# Shaping a minibinder against 4-hydroxybenzoyl-CoA thioesterase

A tyrosine on an exposed β-strand marks one end of this site on 4-hydroxybenzoyl-CoA thioesterase from Pseudomonadota. The strand offers backbone hydrogen bonds, and a neighboring helix offers surface for side-chain packing. All structures and effects described here were computed, not measured.

Target sequence: MNNLLITWSGPVDRAWVDYNGHLNDAYYLVIFSLSTDALMAHIGLDAAGRAATGHTMYTLEVHLNYVQEVHAGVAVEVRTQILGVDAKRVHVFNTLHRQDDGTLLATNEQMLANIDTSNAQTGPRTAAFAPKVAAVLLPLAQAHATLPRPANAGRSIALPAPKTQG

Starting binder, 65 residues: MNLKLFLEVFKKVFPGMGPFYVAKVRDKDGIIDVVIANVDTEEELEELLRERFGDDVEILEVEKS

Here is the predicted structure of the unmutated complex.
């Protein structure tokens, strides 16, 4: 039952390739940004959810690793694993794969923060996830914690040390 | 892709607040493009990169937003 999310899928658009017919590095960022948007929507921070809570997510840190080129027309998908969550941040590991044989094409590790943008006096500030968002996000992270960590997740993007020892 | 262009694309597609540093680093797994928010100095960036990738990480290129 513990499956990674598929946060984006589709063919590599021919507008996204360079003069060699390979997916341009900039468009790996675009694809992973679309994956992030889908994750936000999945946990209830789509446009309506952002309006209702006054919250959004900001990117604190990103690591992007290009593993293998891919040509226009190839069907690909992003698989998203939640590596950890605290009160106001989520640690995400995304991988881009060919759909036909599962070949790993790229990885994108992220630290994202929940941000309250509703107060004009203070400007944007980190804030705890709204209860309805946490109600989706925490079980998802728990389910994903039972899955093998990605091989490339040995780099030390990390949440701050837990306040309670397990 | 050069880091100035990488940073321009990043800012268009990922929400966030600067300042950002972008770095290209090499470790045992290859070349990694890194963006870190809210880093004020290159010394702070280098400390974070050594924390993330180990003391022997090779920092190939750095760009600030």
């Amino acid at each position: 039952m513990n499956n990674l999310l598929i946060t984006w899928s589709g063919p590599v658009d021919r507008a996204w390739v360079d003069y060699n017919g390979h997916l341009n590095d900039a468009y790996y960022l675009v694809i992973f940004s679309l994956s992030t948007d889908a994750l936000m929507a999945h946990i209830g921070l789509d446009a309506a959810g952002r309006a209702a809570t006054g919250h959004t997510m900001y990117t604190l840190e990103v690591h992007l690793n290009y593993v293998q080129e891919v040509h226009a027309g190839v069907a690909v998908e992003v698989r998203t694993q939640i590596l950890g969550v605290d009160a106001k941040r989520v640690h995400v590991f995304n991988t881009l794969h060919r759909q036909d044989d599962g070949t790993l094409l790229a990885t994108n590790e992220q630290m994202l923060a929940n941000i309250d943008t509703s107060n004009a006096q203070t400007g944007p500030r980190t804030a705890a996830f709204a209860p309805k968002v946490a109600a989706v996000l925490l079980p998802l992270a728990q389910a994903h914690a039972t899955l093998p960590r990605p091989a490339n997740a040995g780099r030390s993007i990390a949440l701050p040390a837990p306040k309670t020892q397990g | 892709m050069n880091l100035k262009l990488f940073l321009e694309v990043f800012k268009k597609v990922f929400p966030g607040m600067g300042p950002f540093y972008v770095a290209k680093v090499r470790d045992k797994d290859g070349i990694i493009d890194v963006v870190i928010a809210n880093v004020d100095t290159e010394e702070e960036l280098e400390e974070l990169l050594r924390e993330r990738f180990g003391d022997d990480v090779e920092i190939l290129e750095v760009e600030k937003s």

Mutations always refer to the binder. Each design was built on, and compared with, the best so far, called the baseline.

## The first helix, its loop and the strand edge

F6V+F10P+F14R+D33L was predicted to bind far more weakly, and no reliable pose emerged. The binder's three phenylalanines had covered a patch including target Leu29, Thr59 and Leu64, while its Asp33 had hydrogen-bonded to target Leu64 and Tyr66. Lost aromatic packing and a helix-breaking proline are plausible causes, though they cannot be separated.

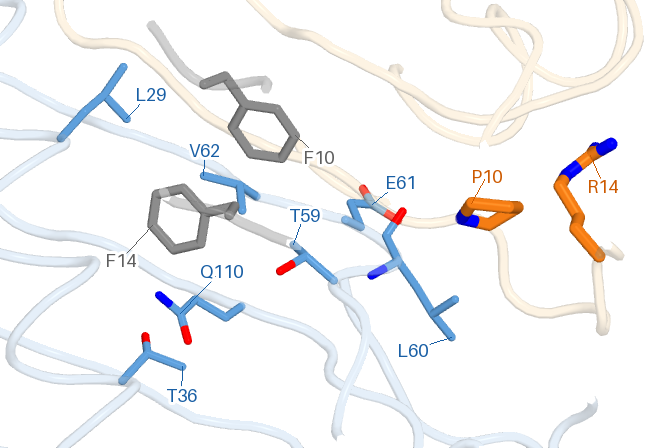
F14R and F10P, laid onto the earlier pose near target Leu29, Thr59 and Val62, with old side chains gray, new ones orange and target residues blue. Here and below, any dashes link polar atoms that lie close in one sampled model; the discussion ignores those that don't recur across predictions.

M1L+V13A+D27A+A37L also came out far behind in the prediction. Binder residue 1 lost its hydrogen bond to target Asp25, and the new alanines scarcely reached target Ser33 and Arg155, the latter formerly salt-bridged to binder Asp27. Binder Leu37 touched target Glu61 instead of pairing with Leu60. Any of these losses could have mattered.

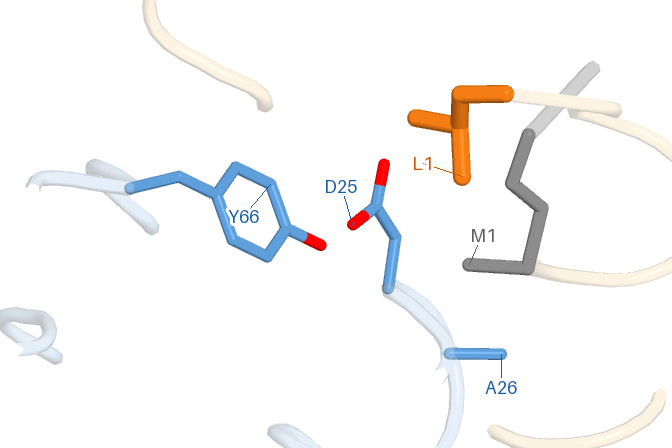
M1L beside target Asp25, Ala26 and Tyr66.

With P15K, the modelled interaction got stronger. Like the proline, the lysine packed against target Tyr58 and made a backbone hydrogen bond with Thr59, so the contacts do not explain the gain. A more flexible loop is one possibility. P15K entered the baseline.

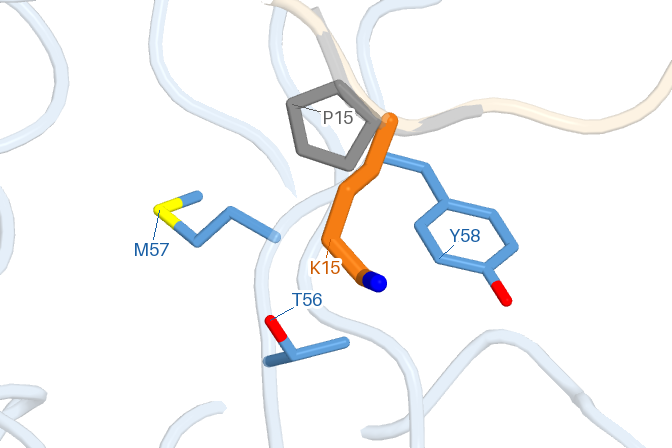
P15K near target Thr56, Met57 and Tyr58.

D33T was predicted to bind more tightly and was also kept. The aspartate had hydrogen-bonded to target Tyr66 and the Leu64 backbone. Threonine instead packed against target His63 and Asn65 and hydrogen-bonded to Asn65, while the Leu64 backbone bond passed to binder Val34. The strand pairing seems to have slid by one residue, and a β-branched, polar threonine may suit that arrangement.

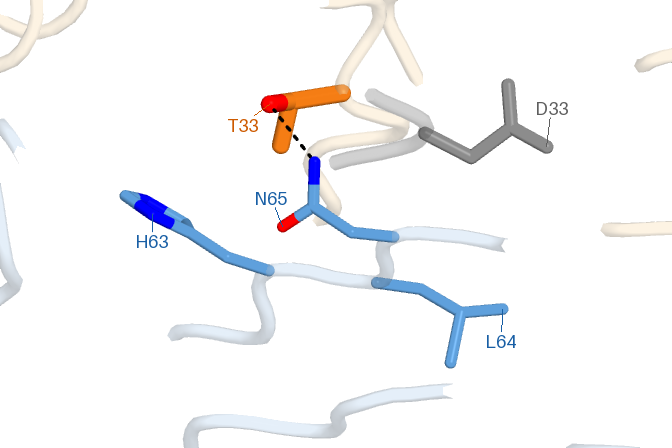
D33T by target His63, Leu64 and Asn65, with the old binder laid onto the new pose.

## The face against the target helix

F10Q weakened the modelled interaction. Glutamine still touched target Leu29 but no longer Thr59, and binder Phe14 lost its packing on target Leu29 and Ser33. A new salt bridge from binder Lys15 to target Asp37 did not compensate. The aromatic ring probably helped bridge the target's helix and strand.

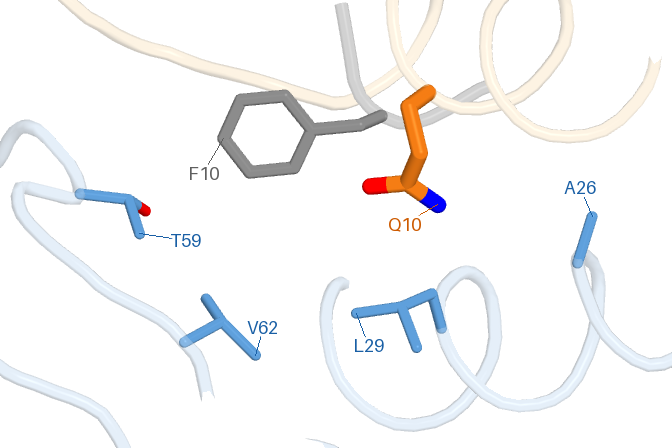
F10Q among target Ala26, Leu29, Thr59 and Val62.

M1A left predicted binding about the same, and the baseline stood. Methionine had rested on target Asp25 and Tyr66, whereas alanine only grazed Asp25. Binder Phe6 picked up both contacts, which may explain why the long terminal side chain was dispensable.

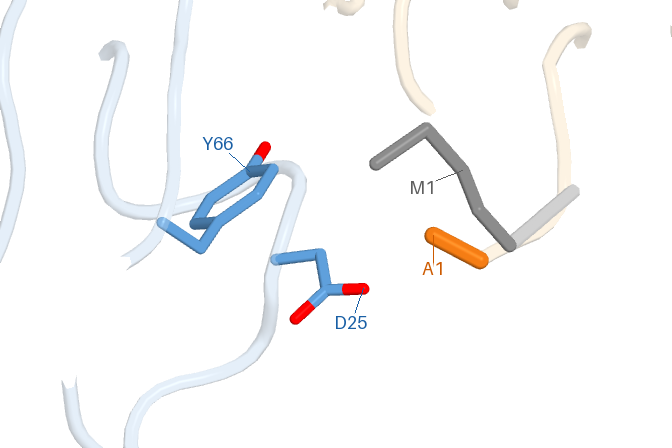
M1A near target Asp25 and Tyr66.

V13T came out level in the prediction and was not adopted. Threonine kept the contact with target Ser33 and exchanged Leu29 for Val30. This spot apparently tolerated a hydroxyl on a side chain of valine's size.

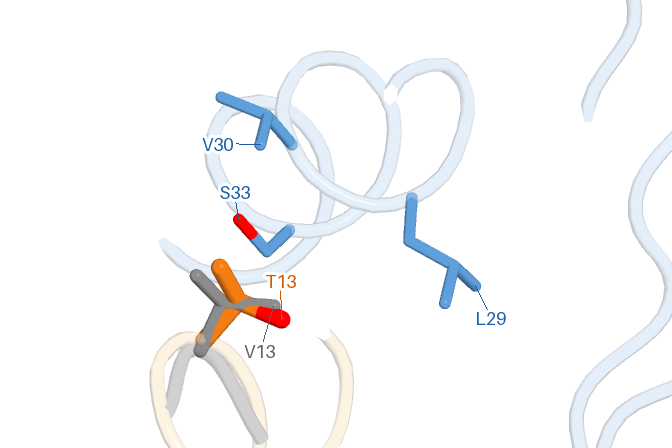
V13T facing target Leu29, Val30 and Ser33.

F6V+F10M+I36L+R50K was predicted to bind more weakly. Binder Val6 kept target Ala26 but lost Leu29 and Leu64, and binder Met10 lost target Thr59. Binder Leu36 preserved the contacts with target Val62, and binder residue 50 made no lasting contact either way. The missing rings are the likeliest cause, though neither was isolated here.

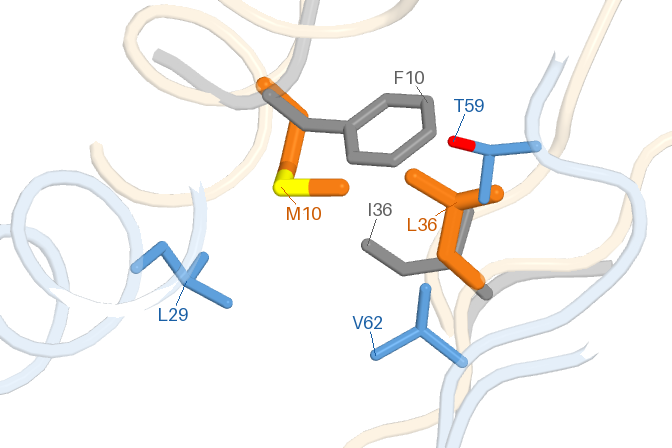
I36L and F10M near target Leu29, Thr59 and Val62.

For F6Y+V13I+T33F+V62T, the modelled interaction got much weaker. Binder Tyr6 hydrogen-bonded to target Tyr66 but left Leu29 and Leu64, and binder Ile13 added target Val30. Binder Phe33 gave up the hydrogen bond to target Asn65 and the packing on His63, while binder residue 62 stayed off the interface. The new contacts were evidently not enough to offset the other changes.

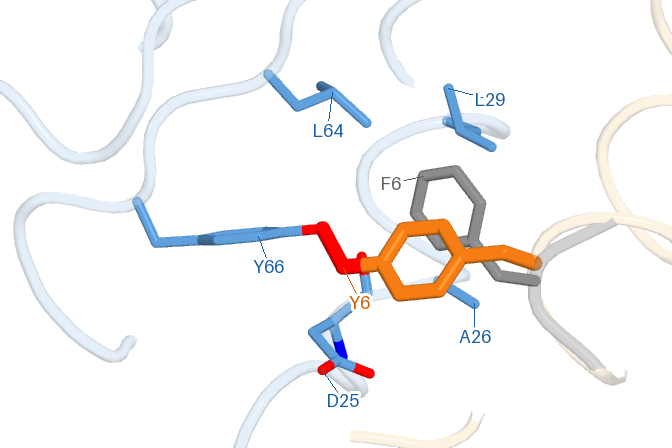
F6Y among target Asp25, Ala26, Leu29, Leu64 and Tyr66.

## The end of the paired strand and the helix rim

N38D made no appreciable difference to predicted binding and was set aside. Aspartate retained asparagine's packing and backbone hydrogen bond with target Leu60, as would be expected if the main chain mattered more here than charge.

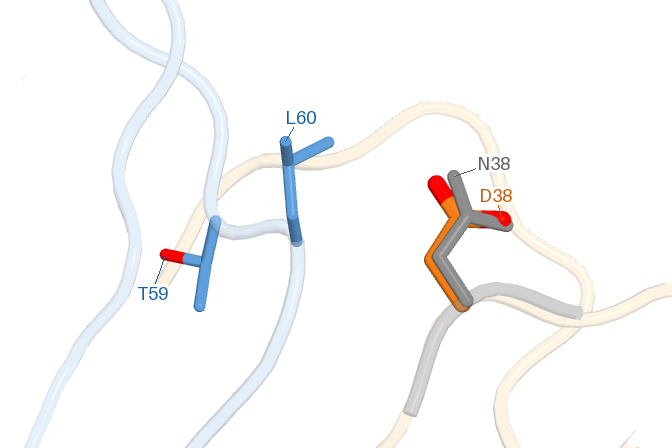
N38D beside target Thr59 and Leu60.

F6H+V13H+G16Q+I31V came out ahead in the prediction, and all four mutations joined the baseline. Binder His6 kept target Ala26 and Leu29, traded Leu64 for Asp25 and hydrogen-bonded to Tyr66. Binder His13 lay on target Val30 instead of Leu29 and Ser33, while binder Gln16 and Val31 only brushed the target. A compact polar ring may suit the mixed surface around binder position 6, but the gain belongs to the group.

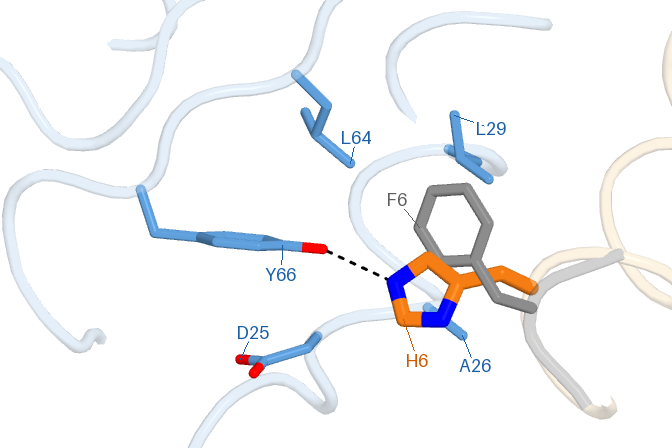
F6H among target Asp25, Ala26, Leu29, Leu64 and Tyr66.

H6Y+K15F+R52H+F53M was predicted to bind far more weakly. Binder Tyr6 reproduced the histidine's contacts, and binder Met53 still touched target His63. However, binder Phe15 lost target Thr56, and binder His52 offered target Glu61 a hydrogen bond in place of arginine's salt bridge. Removing two positive charges may have hurt, particularly opposite that glutamate.

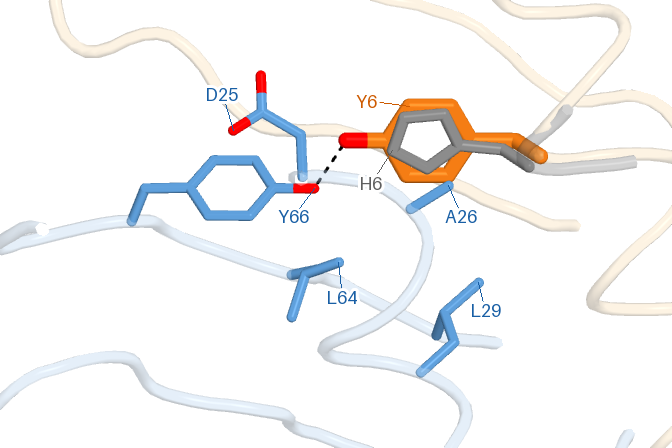
H6Y with target Asp25, Ala26, Leu29, Leu64 and Tyr66.

H13I made the modelled interaction much weaker. Isoleucine kept target Val30 and added Leu34, but the pose shifted and binder His6 lost target Leu29. The extra hydrophobic contact seems to have come at the cost of the helix's seating.

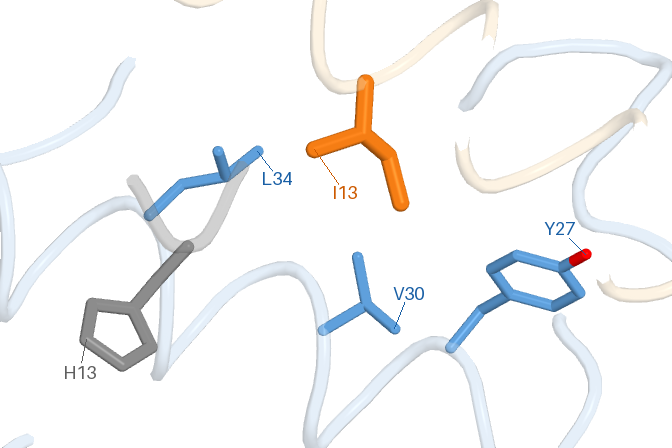
H13I near target Tyr27, Val30 and Leu34, with the old binder laid onto the new pose.

N38P fell far behind in the prediction and yielded no dependable pose. Unlike asparagine and aspartate, proline has no backbone NH and tightly restricts the chain, so it probably disrupted the pairing with target Leu60.

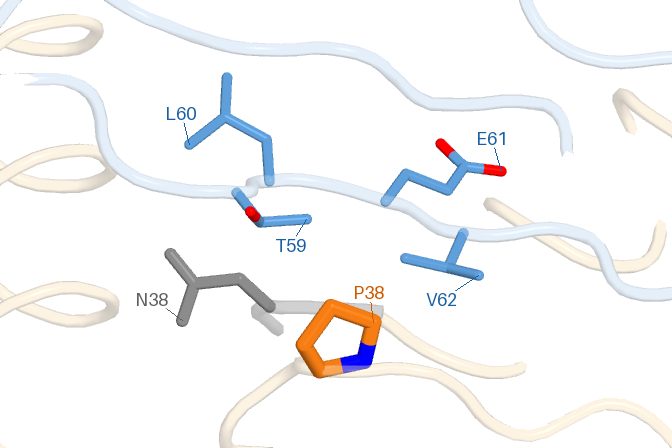
N38P, laid onto the earlier pose beside target Thr59, Leu60, Glu61 and Val62.

H13G was predicted to bind far more weakly, again without a credible pose. Glycine has no side chain to rest on target Val30, and its flexibility may also have destabilized the binder's helix.

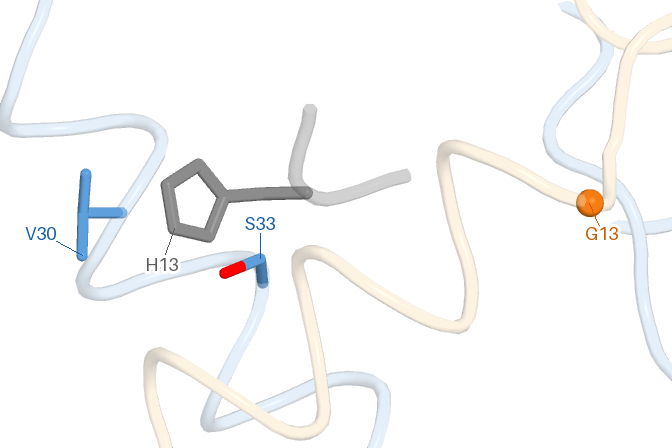
H13G, laid onto the earlier pose near target Val30 and Ser33.

With F10S+F14M+V31D+I36Y, the modelled interaction got far weaker, and the binder adopted a different pose. Binder Ser10 had no stable contact, Met14 touched only target Val30, and Asp31 moved to target Asn2. Binder Tyr36 abandoned target Leu29 and Val62 to pair with the backbone of target Ile6 and Ser9. Changing so much of the hydrophobic center together probably undid the original fit.

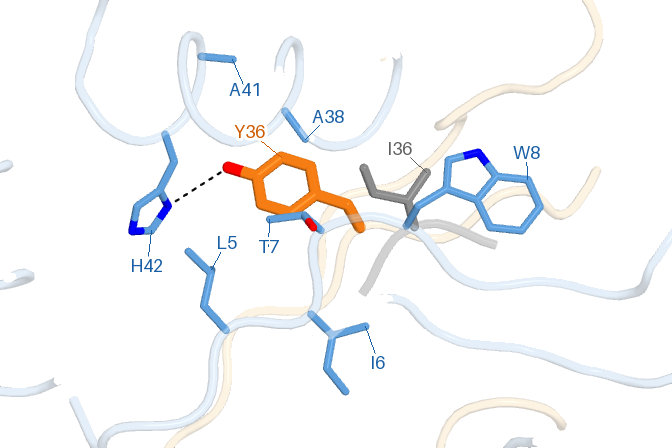
I36Y near target Ile6, Thr7, Ala38 and His42, with the old binder laid onto the new pose.

## The assembled interface

The best design carried F6H+V13H+P15K+G16Q+I31V+D33T. It was predicted to bind far more tightly than the starting binder, with a confidently modelled interface.

Final sequence: MNLKLHLEVFKKHFKQMGPFYVAKVRDKDGVITVVIANVDTEEELEELLRERFGDDVEILEVEKS

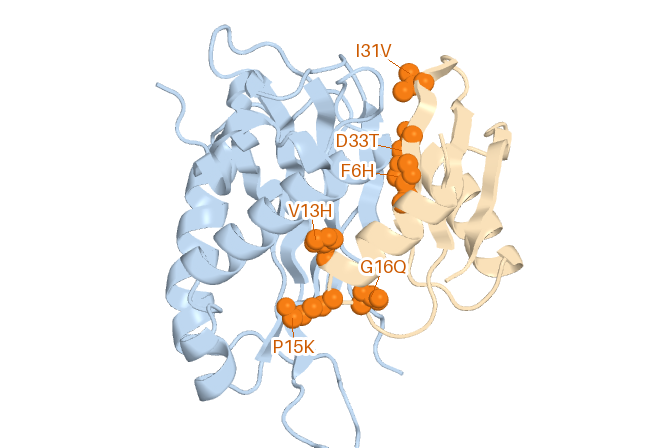
The final complex, with the target pale blue, the binder pale orange and side chains that differ from the start as orange spheres.

The predictions favor a binder that pairs along the target's strand, with backbone hydrogen bonds from binder Lys15, Asn38, Ile36 and Val34 to target Thr59, Leu60, Val62 and Leu64, respectively. They favor threonine at binder position 33, facing target Asn65, and lysine over proline at 15. Position 38 accepts asparagine or aspartate.

Across target Leu29, Thr59 and Val62, the favored designs keep hydrophobic bulk at binder positions 10, 14 and 36, with the clearest evidence for Phe10. Histidine at binder position 13, against target Val30, is preferred to isoleucine or glycine. Binder His6 near target Tyr66 and binder Arg52 opposite target Glu61 appear worth keeping, though neither was tested alone. The predictions argue against proline at binder position 38, a polar replacement for Phe10, and added contacts that unseat the helix.